# Mutating a minibinder against ribonuclease VapC

Our target was ribonuclease VapC from an Akkermansiaceae bacterium.

Target sequence: MIRCLLDVNVLIALLDAGHAFHQRAHQWWAASSRAWASCPLTENGLVRIMSSTAYSKEDNFSVDDITARLSYFAEHTDHAFWIDDLTVRNTSRFQLSHLISSRHLTNVYLLALAVKNEGQLVTFDQHVPNHSVVGAEPRHLRVI

Starting binder: MLKIDDSDLLIPIDIVRAKKKGEKYNAFLVLREDGRIVLPIYDKKTKEWKEYEENPAEIAKKYGIDLDEILREYR

Predicted structure:
């Protein structure tokens, strides 16, 4: 059984029933082991995005509301918290010389975290540059 | 205390759809394997989750939650 690091957009889609990709995220979730992980980047990203007026102008939830929602979900599911103990400066884990666009850097970091924890990054992004992560194999990435 | 096991499905419900006039609600739906429903709803004043197991249809009506709409999306 492999533990799945949910990228920010997958976690948002799962926790917001009104999200355009909610059904896709839930379909994957229900069929999975439901063993998942978060890290500071994904938790902070979820809370910042879902509480922002840019995300929902009519129904803007507070930081406290979204934090409570995340806590309840994590406490009542098979959740692990993975610490951010990687640096993109470490060339034994990252090969960034061929990274064409900085827009992928977060997914590169999250993939490396998943490799380190022997887990799997789950993302909607079909273009994660997995060659930028040393030791990344197909089992470390799931596109849903 | 509510116990959710591996056979139960915890469904985040749309907070907007749970909104009673002038109020927003942070809520989930727990769908048990045997078809029973539990509605955890967050109380902002106490900062506690109230997990309604009895009469979920009455609680859903109270909070403006459309159970039939939610359950149609999950099979």
């Amino acid at each position: 059984m492999i533990r799945c690091l949910l990228d920010v957009n997958v976690l948002i889609a799962l926790l917001d029933a009104g999200h355009a990709f909610h059904q896709r995220a839930h379909q994957w979730w229900a069929a999975s082991s439901r063993a998942w992980a978060s890290c500071p980047l994904t938790e902070n990203g979820l809370v910042r995005i879902m509480s922002s007026t840019a995300y929902s102008k009519e129904d803007n939830f507070s930081v406290d509301d979204i934090t409570a929602r995340l806590s309840y979900f994590a406490e009542h599911t098979d959740h692990a918290f993975w610490i951010d103990d990687l640096t993109v400066r470490n060339t034994s884990r990252f090969q960034l010389s061929h990274l064409i666009s900085s827009r992928h850097l977060t997914n590169v970091y999250l993939l490396a975290l998943a490799v380190k924890n022997e887990g799997q990054l789950v993302t909607f992004d079909q273009h994660v540059p997995n060659h930028s992560v040393v030791g990344a194999e197909p089992r470390h990435l799931r596109v849903i | 205390m509510l116990k959710i096991d591996d056979s139960d499905l915890l469904i985040p419900i749309d907070i907007v759809r749970a909104k009673k006039k002038g109020e927003k609600y942070n809520a989930f739906l727990v769908l048990r394997e045997d078809g029973r429903i539990v509605l955890p709803i967050y109380d902002k004043k106490t900062k506690e989750w109230k997990e309604y197991e009895e009469n979920p249809a009455e609680i859903a009506k109270k909070y403006g939650i459309d159970l039939d709409e939610i359950l149609r999306e999950y099979r």

Every structure and outcome here came from computational prediction of the binding interface, not from measurement.

## L to F at position 9, L to R at 10, K to Y at 24, P to E at 40

Let's begin with the binder's strands, where L9 had no steady partner, L10 lay against target F73 and H76, and P40 touched target Y72. Binder K24, in a loop, rested on target D59 and F61. With these mutations in place, the candidate was predicted to fall far below the starting design, which remained our running best.

The binder shifted. Its R10 met target Y72 and H76 but left F73, while its Y24 and E40 hydrogen-bonded to target E58 and Y72, respectively. Putting charges against an aromatic patch may have cost more than those bonds repaid.

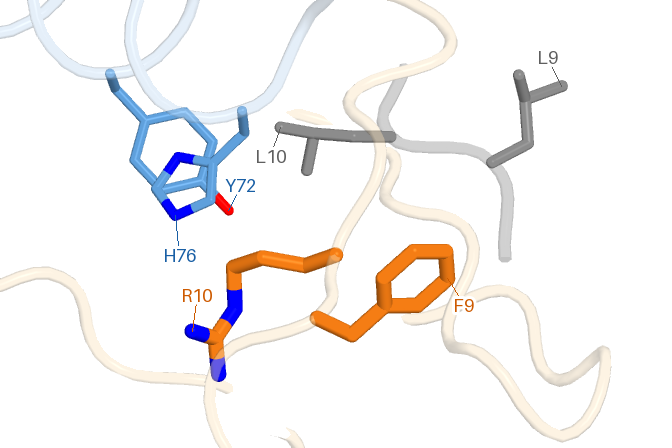
L to R at position 10 and L to F at 9 near target Y72 and H76, with the old binder laid onto the new pose, old side chains gray, new ones orange and target residues blue. Dashes in these pictures mark polar contacts in a single prediction; the text goes by what most predictions agree on, which may be fewer bonds.

## D to P at position 6, F to V at 28, K to Y at 44, K to E at 47

Binder D6 grazed target R34, and F28, on the second strand, sat against target R69, Y72 and F73. Binder K44 and K47 formed salt bridges with target D65 and D64. The predicted effect was a far looser hold.

No reliable pose emerged. Losing a ring and both positive charges plausibly hurt, but we could not separate the causes.

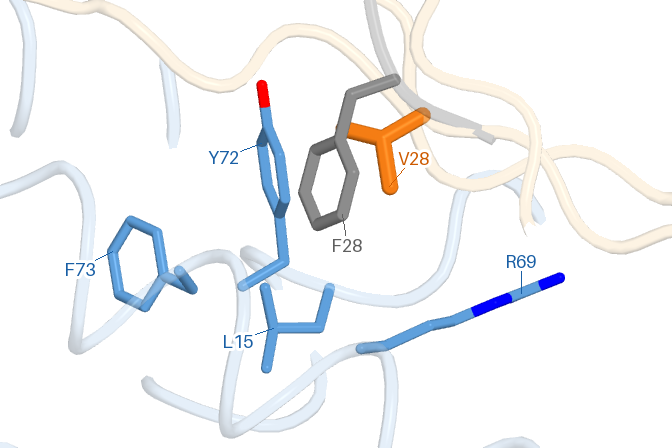
F to V at position 28, with target L15, R69, Y72 and F73.

## D to S at position 6, Y to Q at 25, A to G at 27, K to R at 44

Binder loop residues D6 and K44 brushed target R34 and paired with target D65, respectively. On the second strand, Y25 skimmed target F61, and A27's backbone hydrogen-bonded to target R69. When we examined predicted binding, the result was a gain, and this candidate became the running best.

Binder S6 settled against target T77 and D78, perhaps because a neutral serine suited that acidic neighbor. Binder R44 kept the salt bridge and also leaned on D65, while Q25 and G27 made only glancing contact. No single mutation could claim the credit.

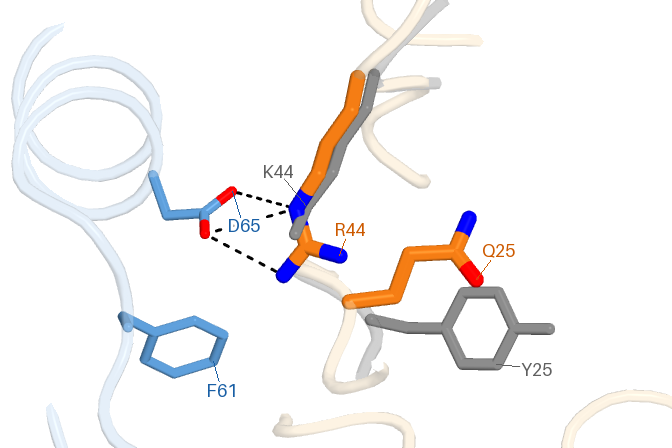
K to R at position 44 and Y to Q at 25, with target F61 and D65.

## S to K at position 6

Now take that binder serine, beside target T77 and D78. Lysine left the predicted hold about as it was, so we kept serine.

Binder K6 touched the same residues without forming a salt bridge, so its charge apparently added little.

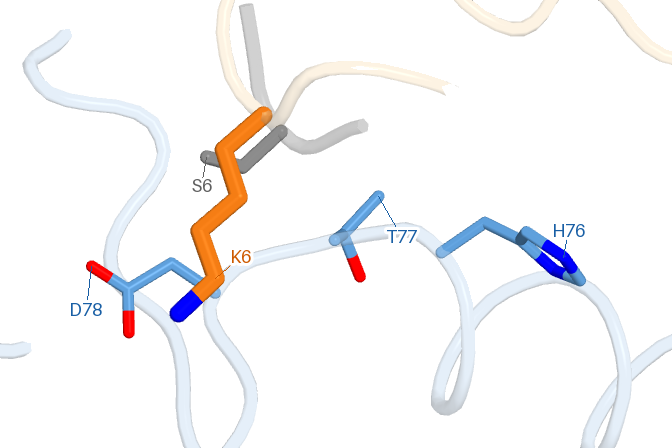
S to K at position 6, with target H76, T77 and D78.

## I to V at position 4, K to E at 20, F to Y at 28, R to Q at 44

In the binder's loops, I4 touched target H76, K20 had no regular partner, and R44 paired with target D65. Binder F28 lay against target R69, Y72 and F73. The computed verdict was a loss, and we set the candidate aside.

Binder V4 and Y28 kept those contacts, and Y28 added a hydrogen bond to target R69's backbone. Binder Q44, however, offered D65 only a hydrogen bond, and S6 left target T77 and D78. The missing salt bridge was one plausible cause.

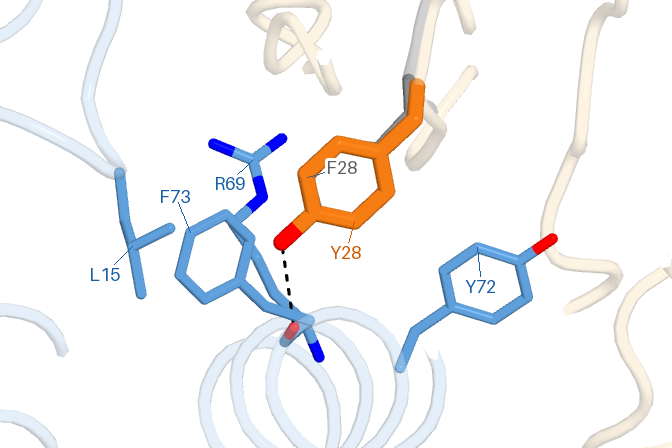
F to Y at position 28, with target L15, R69, Y72 and F73.

## I to M at position 4

Here only binder I4 changed, the loop residue resting on target H76. Honestly, in the prediction this mutant looked like a large step backward.

Binder M4 found no lasting contact, the pose moved, and binder L9 left target H26. Since valine had kept the H76 contact, a compact, branched side chain may have suited this spot.

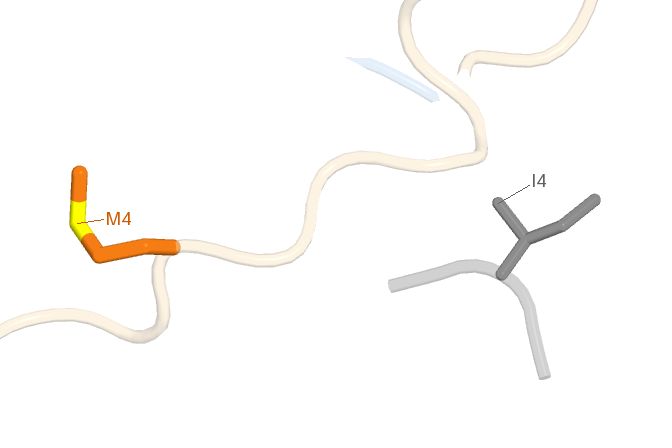
I to M at position 4, with the old binder laid onto the new pose.

## I to F at position 4, S to F at 6, G to L at 22, E to S at 51

Binder I4 touched target H76, S6 touched target T77 and D78, and G22 grazed target D59. On the fourth strand, E51 hydrogen-bonded to target Y72. With these mutations, the binder was predicted to underperform the running best by a wide margin.

It had no convincing placement. Bulkier loops might have crowded the target, and serine was probably too short to reach Y72.

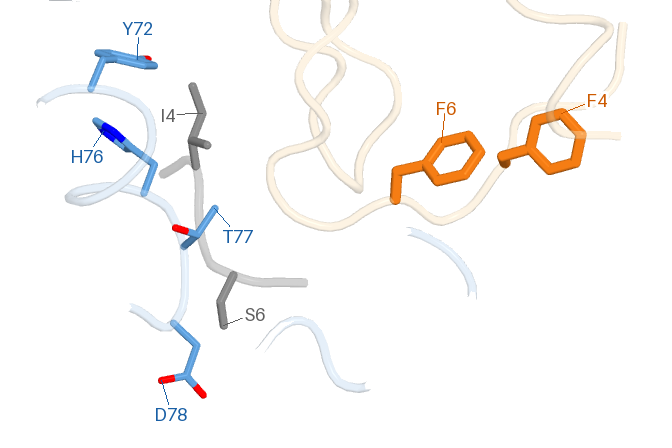
S to F at position 6 and I to F at 4, laid onto the earlier pose, with target Y72, H76, T77 and D78.

## F to S at position 28

We returned to binder F28, nestled against target R69, Y72 and F73. The modelled effect of serine was a far looser hold.

No dependable pose remained. Both serine and valine had appeared in candidates without one, whereas tyrosine kept the contacts, suggesting that this patch needed a ring's broad surface.

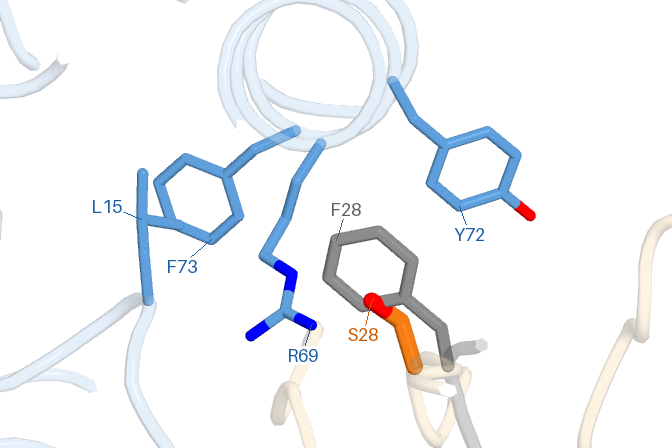
F to S at position 28, with target L15, R69, Y72 and F73.

## G to D at position 27

Next door, binder G27 lightly touched target R69. For the aspartate variant, predicted binding showed a large loss relative to the running best.

You might have expected a salt bridge, but no trustworthy complex formed. Alanine and glycine had both fitted, so perhaps there was little room for a larger, charged group.

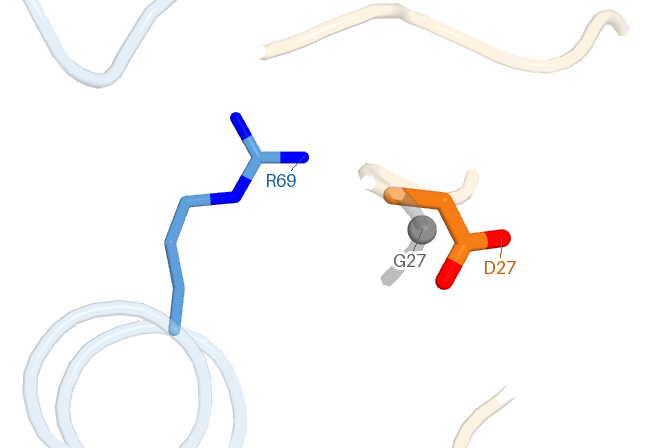
G to D at position 27, with target R69.

## S to W at position 7, P to V at 12, G to N at 22, N to E at 26

Binder loop residues S7 and G22 skimmed target R34 and D59. On the strands, P12 rested on target L15, D16 and H22, while N26 hydrogen-bonded to target R69 and the backbone of D65. These mutations left the predicted hold far looser.

The binder's position was unresolved. Glutamate cannot donate hydrogen bonds as asparagine does, which offered one explanation among several.

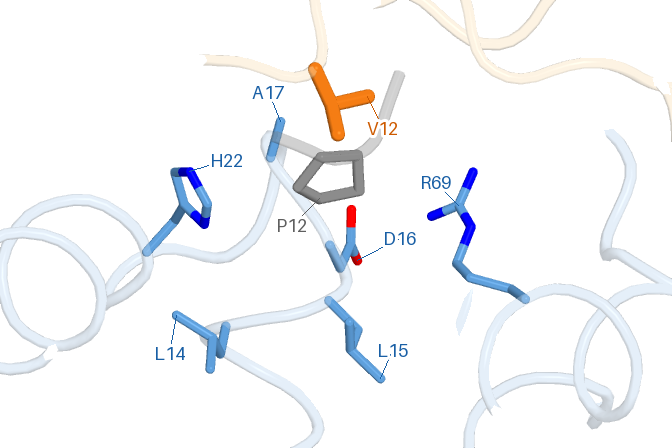
P to V at position 12, laid onto the earlier pose, with target L14, L15, D16, A17, H22 and R69.

## D to E at position 14

Binder D14, on the first strand, formed a salt bridge with target R69 and touched F61, close to the target's like-charged D16. The computed verdict on glutamate was a heavy loss.

No credible pose survived, although the charge was unchanged. The extra carbon may have misplaced the acid between R69 and D16.

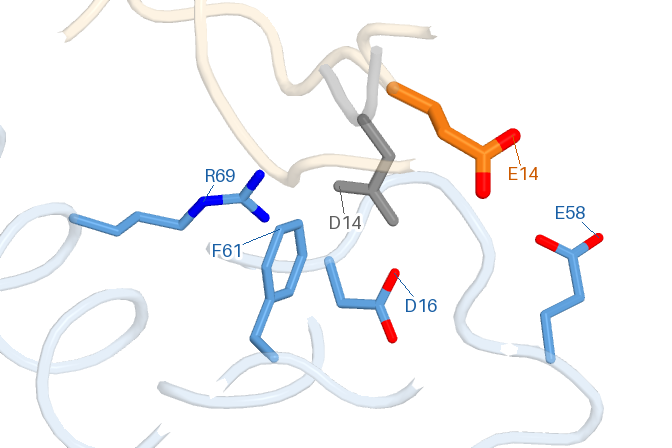
D to E at position 14, laid onto the earlier pose, with target D16, E58, F61 and R69.

## Y to E at position 74

On the binder's second helix, Y74 lay against target H22 and H26, hydrogen-bonding to H22. Frankly, the modelled mutant looked like a step backward.

Binder E74 hydrogen-bonded to H26 but lost H22. Tyrosine's ring probably spanned the histidines better.

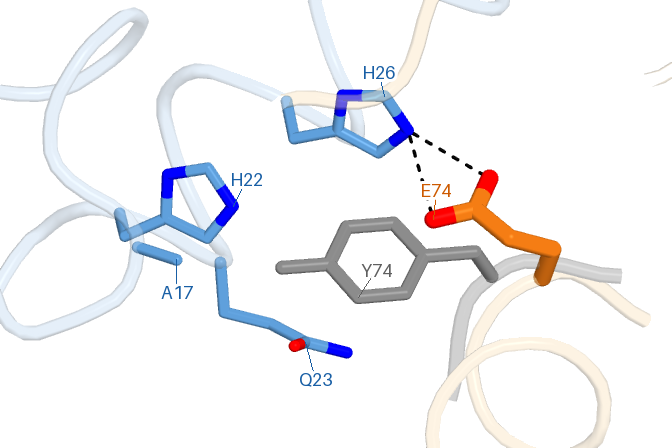
Y to E at position 74, with target A17, H22, Q23 and H26.

## I to M at position 13, D to N at 14, K to L at 21, E to L at 73

Binder I13 hydrogen-bonded through its backbone to target R69, D14's salt-bridge partner. Binder K21 had no stable contact, and helical E73 hydrogen-bonded to target Q23. With these mutations, the candidate was predicted to underperform the running best.

The pose slid. Binder M13 only grazed R69, N14 lay against target L15, D16 and A17, and L73 met target Q27. Losing those bonds to R69 may have unseated the strand.

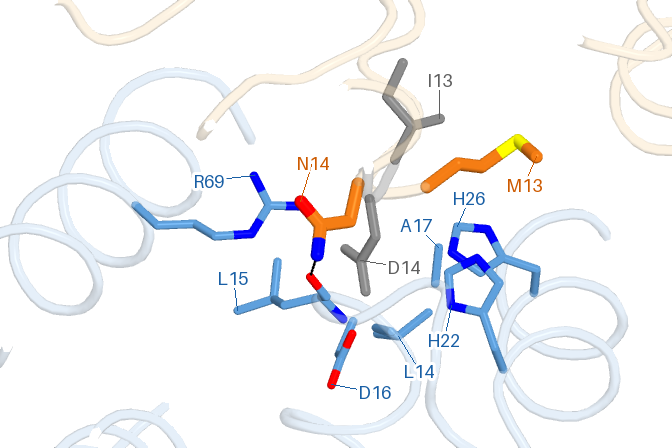
D to N at position 14 and I to M at 13, with the old binder laid onto the new pose, near target residues including L15, D16, A17 and R69.

## D to I at position 5

Binder D5, in a loop, hardly reached target H76. The predicted effect of isoleucine was a far looser hold.

Binder I5 made no steady contact, the pose shifted, and S6 and L9 lost partners on the target. Aspartate may have shaped the loop, since its own contact explained little.

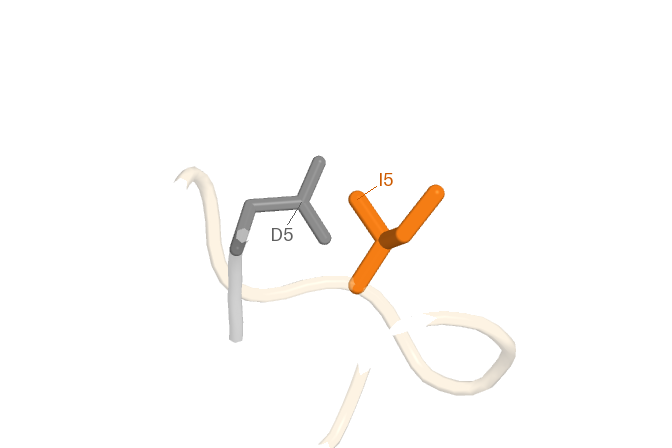
D to I at position 5, with the old binder laid onto the new pose.

## W to Y at position 49

On the fourth strand, binder W49 covered target A68, R69 and Y72. When we examined the tyrosine variant's computed binding, the result was a large loss.

Binder Y49 touched the same residues, though S6 left target T77 and D78, and Y74's hydrogen bond moved from target H22 to H26. The smaller ring perhaps covered the helix less snugly, but the contacts did not explain so large a drop.

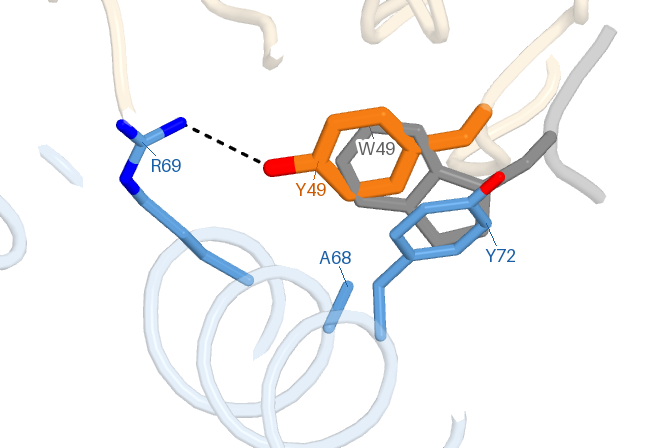
W to Y at position 49, with target A68, R69 and Y72.

## P to A at position 40

Binder P40, on the third strand, rested on target Y72. Alanine left the predicted hold tighter, and this candidate became the running best.

Binder A40 still touched Y72, and F28 now reached target L15. A small nonpolar residue, free of proline's backbone constraint, may have let the sheet settle more closely.

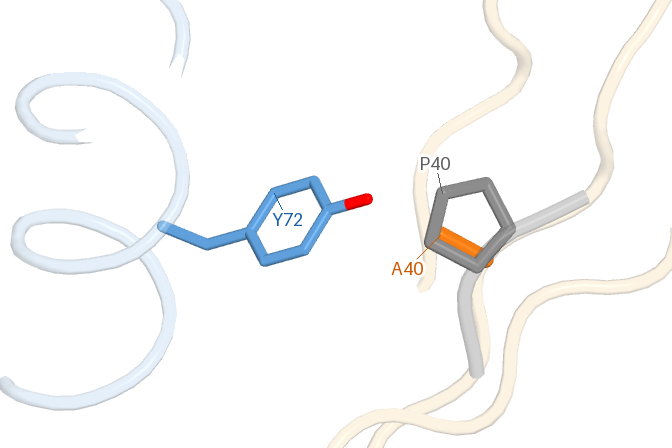
P to A at position 40, with target Y72.

## E to D at position 54

Binder E54 sat in a loop with no consistent target contact. The computed verdict on aspartate was a gain, and we kept it.

Binder D54 had no steady partner either, so the contacts did not explain the improvement.

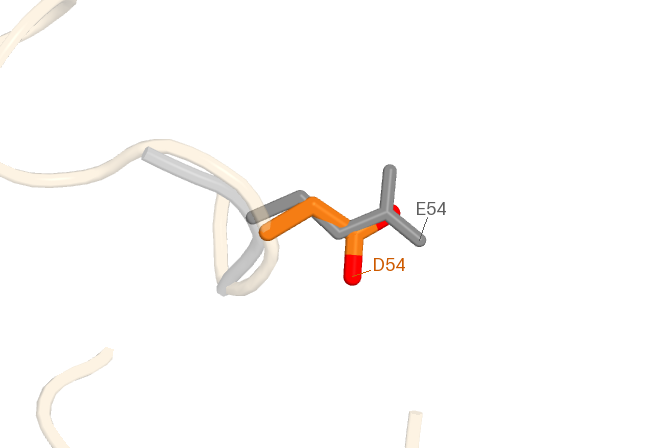
E to D at position 54.

## The overall best design

That candidate was the overall best, predicted to bind far better than the start, with a confidently modelled interface. It carried D to S at position 6, Y to Q at 25, A to G at 27, P to A at 40, K to R at 44 and E to D at 54.

Final binder: MLKIDSSDLLIPIDIVRAKKKGEKQNGFLVLREDGRIVLAIYDRKTKEWKEYEDNPAEIAKKYGIDLDEILREYR

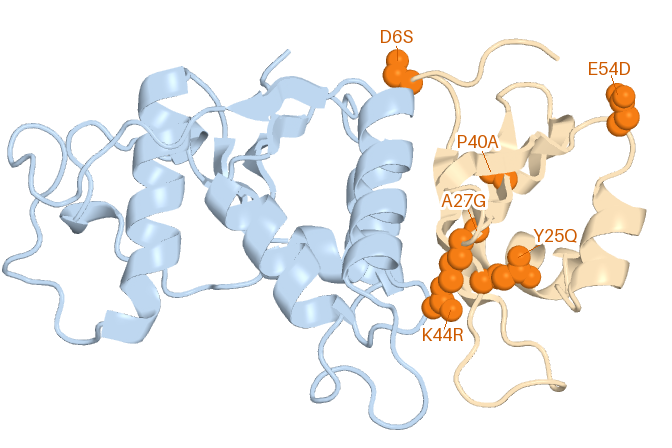
The final complex, with the target pale blue, the binder pale orange and the side chains that differ from the start as orange spheres.

## What this target wanted

So what did the predictions favor? They favored covering the target helix around R69, Y72 and F73 with aromatic and nonpolar side chains: binder F28, W49, L10 and a small A40. Target R69 also drew polar partners, namely the short acid D14, the amide N26 and the backbone of I13, with a tiny residue nearby at binder position 27.

Around that core, the favored design placed positive R44 and K47 opposite target D65 and D64, branched I4 against target H76, and aromatic Y74 against target H22 and H26. Binder position 6 accepted serine or lysine.

The predictions argued against smaller side chains at binder positions 28 and 49, acids at 27 and 74, a longer acid at 14, methionine at 4 and isoleucine at 5. Candidates that removed the positive charge at 44 also fared worse, though that mutation never came alone.